# A nanobody against Herpetosiphon glutaredoxin

How does a binder grip a surface that mixes exposed backbone, greasy side chains and negative charge? On this glutaredoxin from Herpetosiphon, the site is a strand flanked by acidic helices and a loop. Covering its nonpolar patches is favorable, but polar groups that lose their water need new partners.

The target sequence: MDWQLYMRPGCHLCDEAEQWLEALAHEFQAQLVCINILDDITVYERYKYKIPVLQIAAQSWYYPFNETTIRNALNSIPNPNQGV

The starting nanobody: QVQLVESGGGVVQPGRSLRLSCAASGSTSSIYSMGWYRQAPGKQRELVASIRVSDGSTNYADSVKGRFTISRDNSKNTMYLQMNSLKPEDTAVYYCYAKLEYRDPTGITIRITYWGQGTQVTVSS

Backbone model:
């Protein structure tokens, strides 16, 4: 199951989040997919002041979040990567 | 889709060298960066080294600077990590990764990371 990170080039908070998220996703046997918000005006208008935004299944996290926050959330649900 | 296969791990004595290889196959033309992470038992994972495909620029963790060298053979889609002057603290599972960037069918640019299976490096007397 894919984890989605909404981001843009030149966003240093996004770059930092991507780095630890890619390794965390690998640990949870998920794939991180980074989505460039500049390529779609609707996505851009929705997220331009909110990036980085992480989405896993039906859950979304808006900055601020960190590795501890996400790890704790994933450990508190039975099957975070199965999309159930 | 990209498949990554690591090789070259093993058990060596302190002060010796190892060379890890990571061969990429599949849709390799979209790869823009490759590199290595490592994780020892009970420790946080660590980015070890990375290389950018477009210009060959490299980045290293402070713990390995001067000892490890990352390189890539574009003609074979294979990345290497030369690990010299190995120390017990280098003991870990080493994972290669490849970062791809491409446009999906709807025209949105996405980045995806693919991982190898990992190869064990053990440095002990």
């Amino acid at each position: 199951m894919d984890w989605q990170l909404y981001m843009r080039p030149g966003c240093h908070l996004c770059d930092e989040a991507e780095q630890w998220l890619e390794a965390l996703a690998h640990e949870f046997q998920a794939q991180l997919v980074c989505i460039n918000i500049l390529d779609d005006i609707t996505v851009y208008e929705r997220y331009k002041y909110k990036i980085p935004v992480l989405q896993i299944a039906a859950q979304s996290w808006y900055y601020p979040f960190n590795e501890t926050t996400i790890r704790n959330a994933l450990n508190s649900i039975p099957n975070p990567n199965q999309g159930v | 889709q990209v498949q990554l296969v690591e090789s070259g791990g093993g058990v060596v004595q302190p002060g010796r060298s190892l060379r890890l290889s990571c061969a990429a196959s599949g849709s390799t033309s979209s790869i823009y960066s490759m590199g290595w992470y490592r994780q020892a038992p009970g420790k946080q994972r660590e980015l070890v080294a990375s290389i950018r495909v477009s210009d060959g620029s490299t980045n290293y963790a402070d713990s390995v600077k001067g000892r490890f060298t990352i390189s890539r053979d574009n003609s074979k889609n294979t990345m290497y990590l030369q690990m010299n002057s190995l120390k017990p603290e280098d003991t870990a599972v080493y994972y290669c990764y490849a970062k791809l960037e491409y446009r999906d069918p709807t025209g949105i640019t996405i980045r995806i990371t693919y991982w190898g299976q990992g190869t064990q490096v053990t440095v002990s007397s």

Residues are numbered sequentially along each chain, not by an antibody scheme. All structures and changes in binding here come from a computational model, and none is measured.

At the start, the binder's CDR3 loop runs along the target's strand from Q31 to N36, while its framework meets the helix carrying E22, A23 and H26. Every substitution is in the binder, and each mutant is compared with the working design, the best one so far.

## CDR3 along the strand, and a position in CDR2

Is R103N/T113Y neutral for binding? No, it is predicted to be highly detrimental, and is dropped. In CDR3, R103 grazes the target's D39 and T113 hydrogen-bonds to the target's E22. The mutant has no reliably modelled binding position, so its contacts are unknown. Tyrosine may be too bulky at 113, but the loss of charge at 103 could also matter.

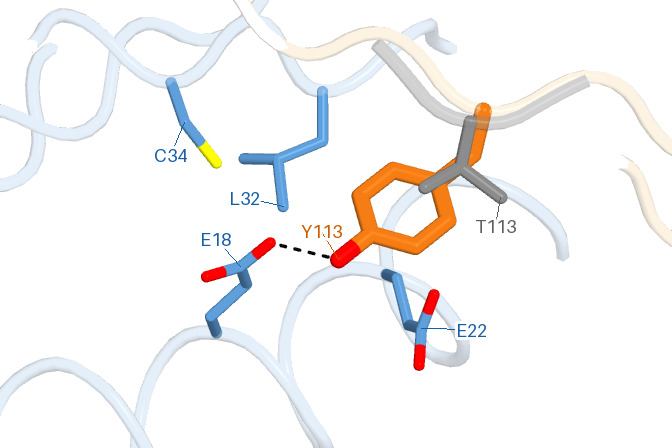
T113Y near the target's E18, E22, L32 and C34, with the old side chain gray, the new one orange and target residues blue. In every panel, a dashed line is a polar contact in that particular model; the text goes by what most predictions agree on, which may be fewer bonds.

Should we keep or toss R103K/I112V? Keep it: predicted binding improves, and this becomes the working design. K103 forms a salt bridge with the target's D39, which arginine only brushed. V112, a little smaller than isoleucine, still rests against the target's Q31 and V33. The bridge is an appealing explanation, but neither substitution is tested alone.

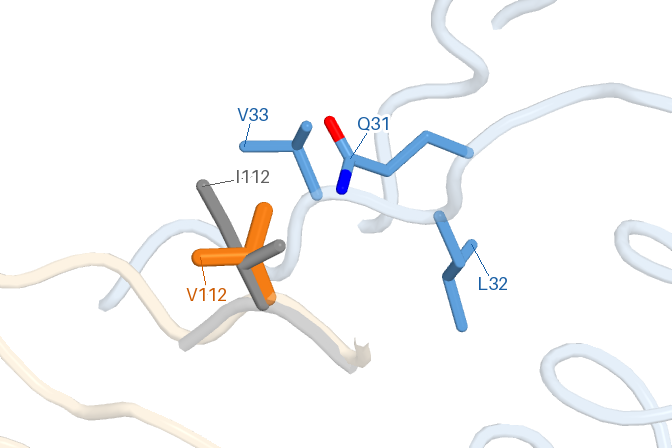
I112V beside the target's Q31, L32 and V33.

Does the binder attach better after S57A? No, it is expected to attach about as before, so serine stays. Neither side chain at this CDR2 position makes lasting contact with the target, which suggests that the hydroxyl contributes little.

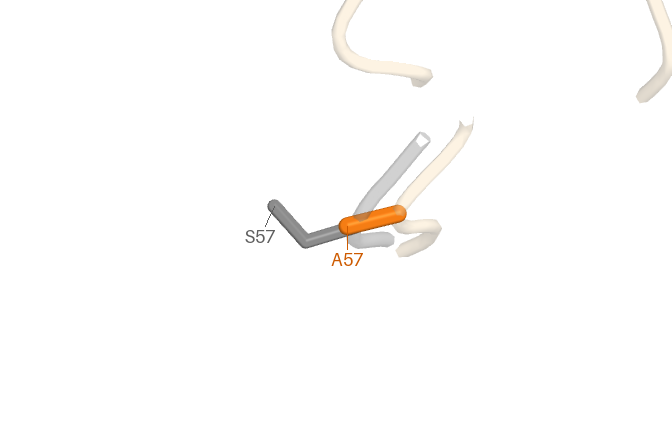
S57A, with no target residue near enough to draw.

Does I110Y leave binding unchanged? No, the model finds it detrimental, and it is set aside. In CDR3, I110 lies against the target's V33, and tyrosine reaches I35 as well. The binder's W115 gains contact with E22, but K103 loses its bridge to D39 and T109 no longer nestles against N36. A large, rigid ring may fit this nonpolar patch awkwardly despite covering more of it.

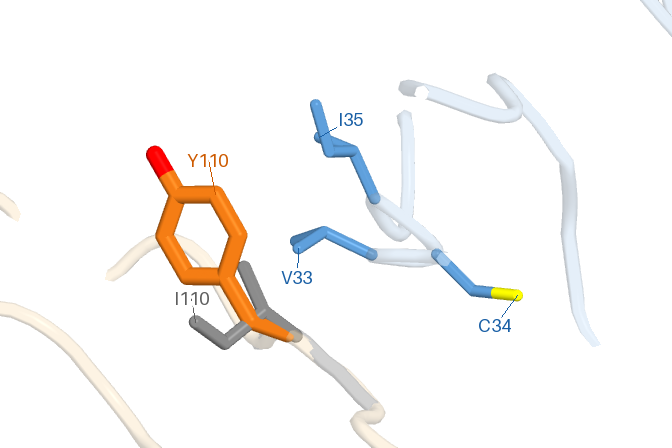
I110Y beside the target's V33, C34 and I35.

Is I108S/T113G one to keep or toss? Either would do, since computed binding is about the same, and the working design stands. S108 only skims the target's D39 and D40, where isoleucine sat snugly. G113 loses the hydrogen bond to E22 but retains the backbone bond to Q31.

Elsewhere, the binder's Y95 leaves H26, while its Q44, L47 and Y97 pick up the target's E67, Q19 and E22, respectively. These gains may offset the losses.

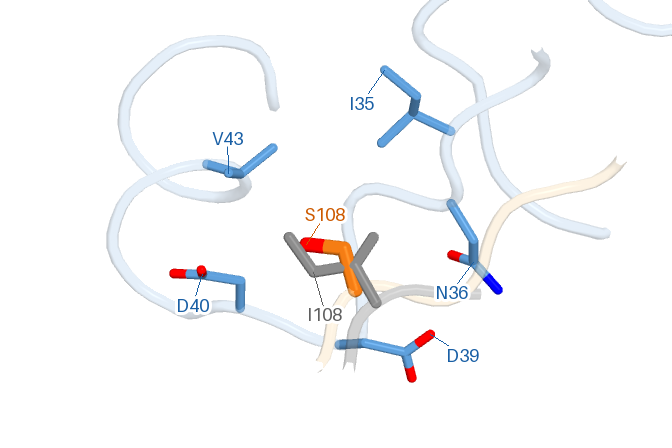
I108S near the target's I35, N36, D39, D40 and V43.

Would T109S/I110F help the binder attach? No, it is predicted to attach less well, and is discarded. S109 preserves threonine's hydrogen bonds to the target's N36 and D39 but loses the close fit against N36. F110 adds I35 to its contact with V33, and the bridge from K103 to D39 disappears. The result echoes tyrosine at 110, though the missing methyl at 109 may share the blame.

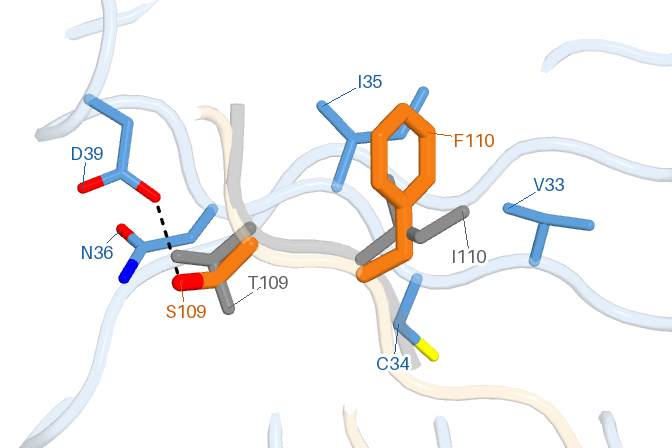
T109S/I110F along the target's V33, C34, I35, N36 and D39.

Is I108Y a neutral substitution? No, it is detrimental in the model, so isoleucine remains. I108 leans on the target's D39 and D40. Tyrosine gives up D39, lies against I35, D40 and V43, and hydrogen-bonds to D40. The contacts look richer and do not explain the decline.

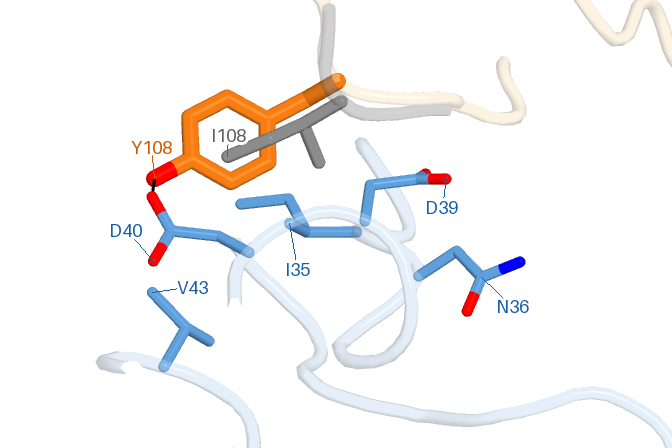
I108Y among the target's I35, N36, D39, D40 and V43.

## Around the target's acidic residues

What about R111T/Y114V, keep or toss? Toss it, as predicted binding worsens. In CDR3, R111 forms a salt bridge with the target's E18 and pairs backbone to backbone with C34. Threonine maintains the pairing but has no charge to offer E18. V114 also loses tyrosine's faint contact with Q31. The bridge seems the greater loss, although the pair cannot establish that.

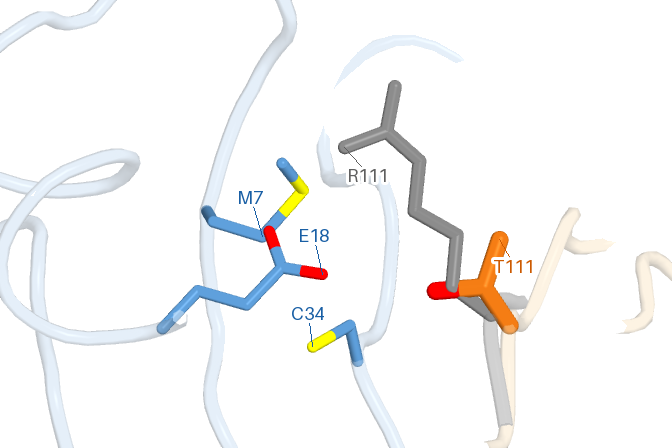
R111T near the target's M7, E18 and C34.

Can the binder attach better with R111I alone? No, it is expected to attach far less well, and arginine stays. The model cannot place this mutant on the target with confidence. Isoleucine cannot replace the salt bridge to the target's E18, which supports the idea that this position needs a long, positive side chain.

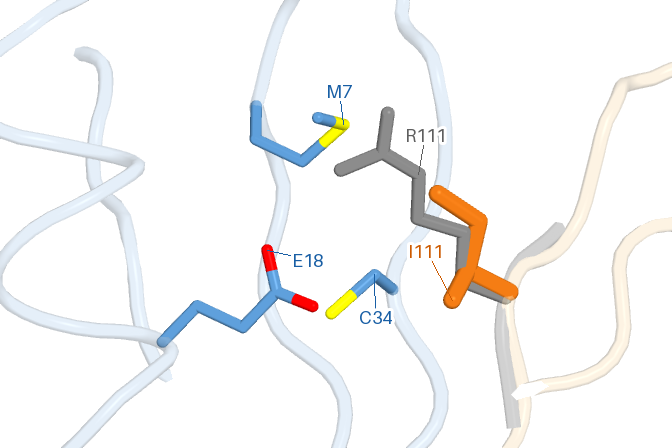
R111I near the target's M7, E18 and C34.

Does Y32F/K99A make no difference to binding? On the contrary, it is predicted to be very harmful, and is rejected. Y32 in CDR1 only brushes the target's E18, whereas K99 in CDR3 forms salt bridges with both E18 and E22. No dependable bound arrangement emerges for the mutant. Removing the charge between these glutamates is the likelier cause, though the lost hydroxyl is not tested separately.

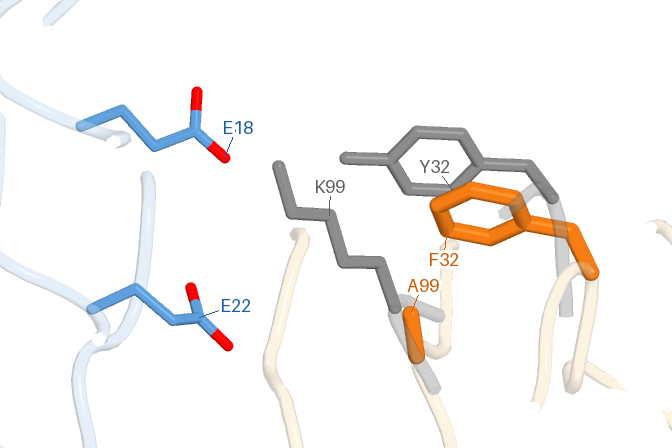
K99A/Y32F with the target's E18 and E22.

Is G107R worth keeping? No, toss it, because computed binding worsens. Arginine, like glycine, makes only glancing contact with the target's D39, and the binder's W115 gains contact with E22. The added charge finds no salt bridge, and the CDR3 loop may need glycine's flexibility here.

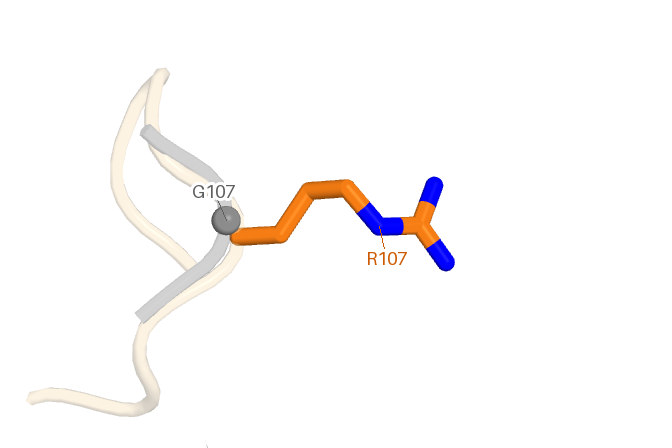
G107R, with no target residue near enough to draw.

## The strand's side chains and the CDR3 loop

Can you say whether the binder attaches better after Y102F/I110L? Yes, it does in the prediction, and this becomes the working design. CDR3 position 102 has no steady target contact with either ring. L110 covers the target's V33 and I35, where isoleucine covered only V33. Leucine may suit this patch better than an aromatic ring, although F102 could contribute indirectly.

The bridge from K103 to D39 and the fit of T109 against N36 both lapse here too, so those losses alone are unlikely to explain the aromatic mutants at 110.

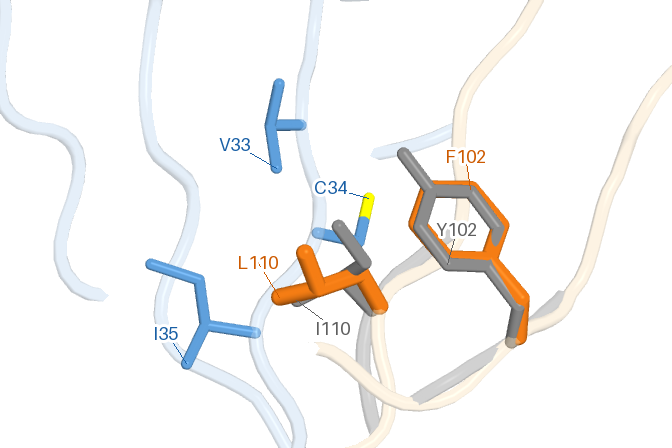
I110L/Y102F with the target's V33, C34 and I35.

Is L110Q/R111K neutral? No, the predicted damage is large, and the pair is dropped. Polar Q110 still touches the target's V33 but loses I35. K111 preserves the salt bridge to E18 and the backbone pairing with C34, and also settles against C34. Suspicion therefore falls on placing an amide on a greasy patch, but lysine is not cleared.

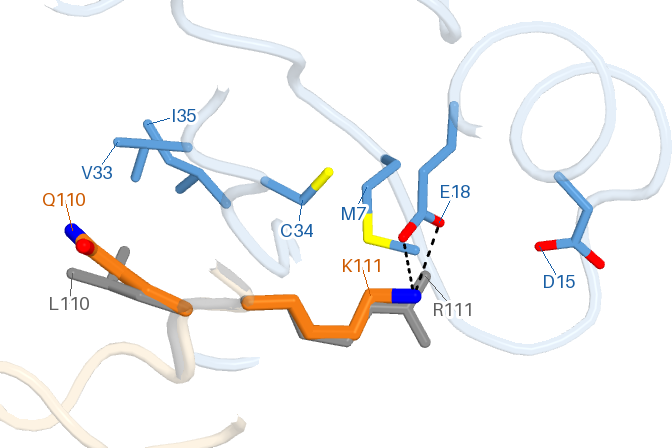
R111K/L110Q near the target's M7, D15, E18, V33, C34 and I35.

Do we keep V112F or toss it? Toss it, since modelled binding is far worse. Phenylalanine meets the same target residues as valine, Q31 and V33, so a change of partners is not the explanation. The ring is plausibly too large for a place that accommodates valine and isoleucine.

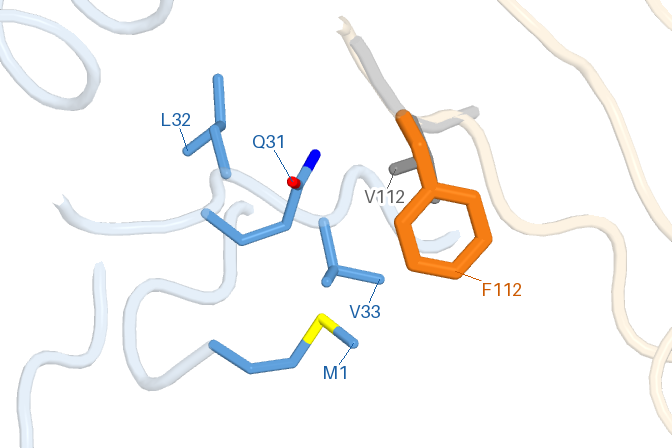
V112F near the target's M1, Q31, L32 and V33.

Does E101N improve attachment? No, the binder is expected to attach less well, and glutamate stays. Neither residue at this CDR3 position holds a target contact, so the interface offers no explanation. Removing a negative charge does not automatically help against an acidic site.

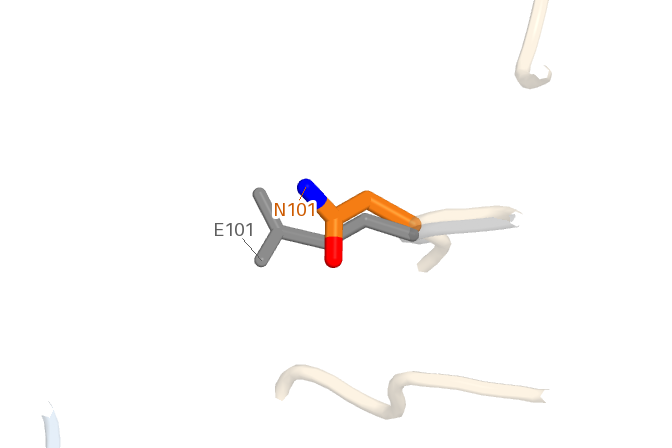
E101N, with no target residue near enough to draw.

Is binding indifferent to T109I? No, the substitution is computed to be severely detrimental, and is discarded. T109 pairs with the backbone of the target's N36 and hydrogen-bonds to D39 through both backbone and side chain. With isoleucine, the model finds no trustworthy placement. A hydrocarbon branch replaces the hydroxyl, probably depriving D39 of a partner and crowding the backbone bonds.

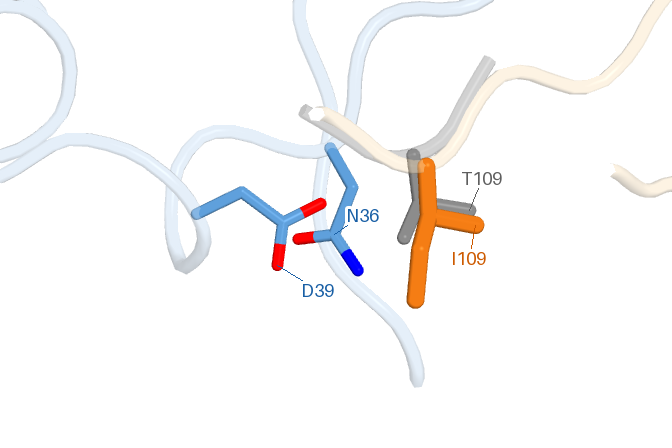
T109I beside the target's N36 and D39.

## Positions bordering the binding face

Should I31L be kept or tossed? Keep it: predicted binding improves, making this the working design. Neither side chain at this CDR1 position steadily touches the target. Elsewhere, the binder's Y37 settles against E22, K103 regains its bridge to D39, and T109 again fits against N36. The benefit appears indirect, perhaps through how the loops sit together.

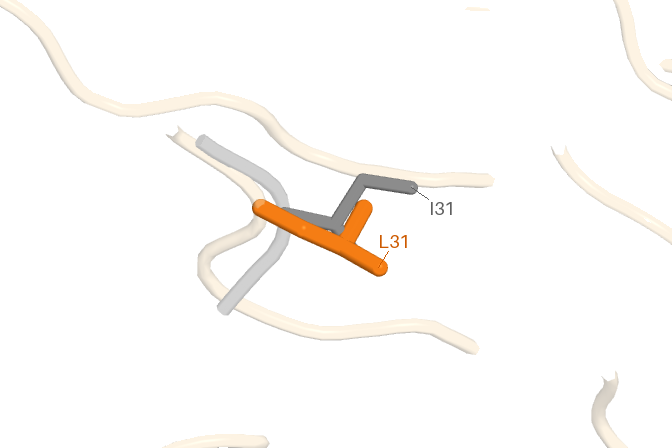
I31L, with no target residue near enough to draw.

Will the binder hold on better with D104N? No, its predicted hold is about the same, so aspartate remains. This CDR3 position makes no lasting target contact before or after, and its charge seems to matter little.

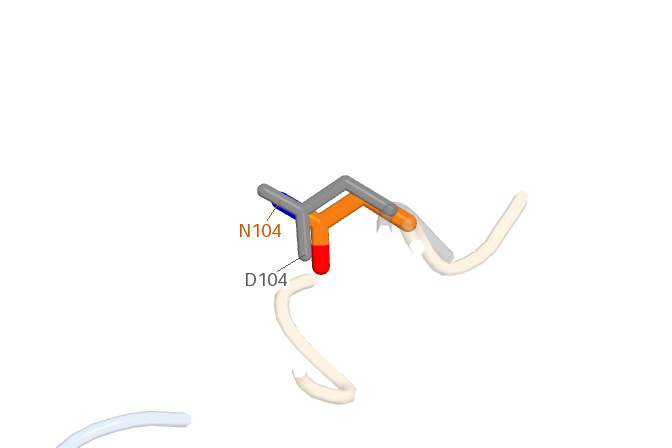
D104N, with no target residue near enough to draw.

Is Y97V a neutral change? No, it is predicted to be beneficial, and is carried forward. Y97, at the base of CDR3, grazes the target's E22, while valine makes no steady contact. The binder's T113 now hydrogen-bonds to E22 and rests against it. Removing the ring may leave room for that closer fit.

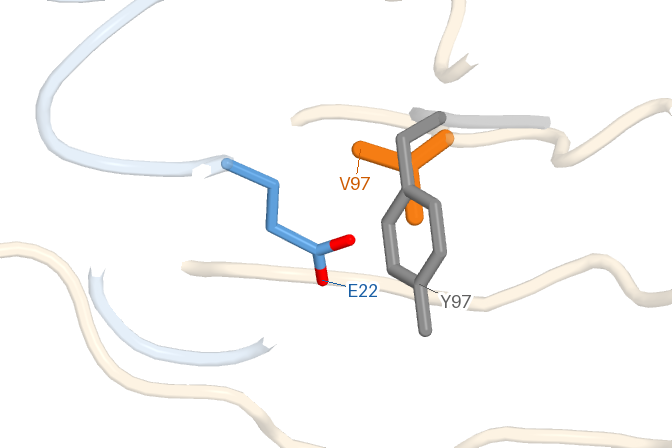
Y97V near the target's E22.

## What this target wants

The best design overall carries I31L/Y97V/Y102F/R103K/I110L/I112V. Its interface is modelled with confidence, and its predicted binding is far better than that of the starting nanobody.

Its sequence: QVQLVESGGGVVQPGRSLRLSCAASGSTSSLYSMGWYRQAPGKQRELVASIRVSDGSTNYADSVKGRFTISRDNSKNTMYLQMNSLKPEDTAVYYCVAKLEFKDPTGITLRVTYWGQGTQVTVSS

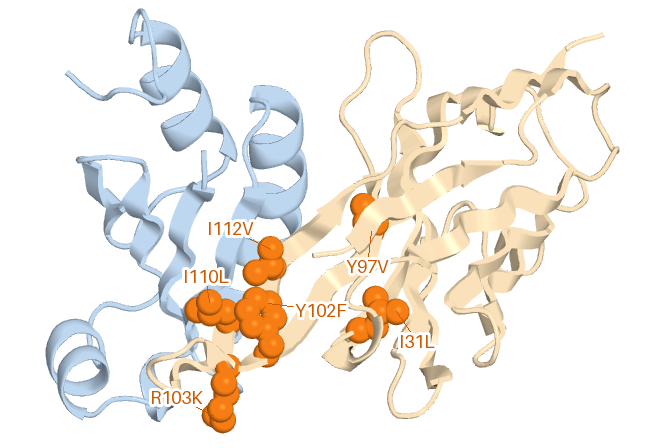
The whole final complex, with the target pale blue, the binder pale orange and side chains that differ from the start as orange spheres.

The predictions favor a CDR3 that pairs with the target's backbone at L32, C34 and N36. Along it, they favor moderate aliphatic side chains: leucine at 110 over the target's V33 and I35, and valine at 112 against Q31 and V33. Around that core, they favor positive charge placed to meet the target's acids, with K99 at E18 and E22, R111 at E18 and, less consistently, K103 at D39. Threonine supplies a compact hydrogen-bond donor at 109 for D39 and at 113 for E22.

The binder's framework residues Y37, R45, Y95 and W115 cover the helix from Q19 to H26, and Q44 reaches E67, though none of these is varied. Just outside the contacts, the model prefers leucine at 31, valine at 97, glutamate at 101 and glycine at 107.

The predictions argue against aromatic rings at 108, 110 and 112, removing the hydroxyl at 109, and removing the charge at 111. On the evidence of paired substitutions only, they also discourage alanine at 99, glutamine at 110 and tyrosine at 113. In this model, side chains of fitting size and well-placed charge serve better than extra bulk.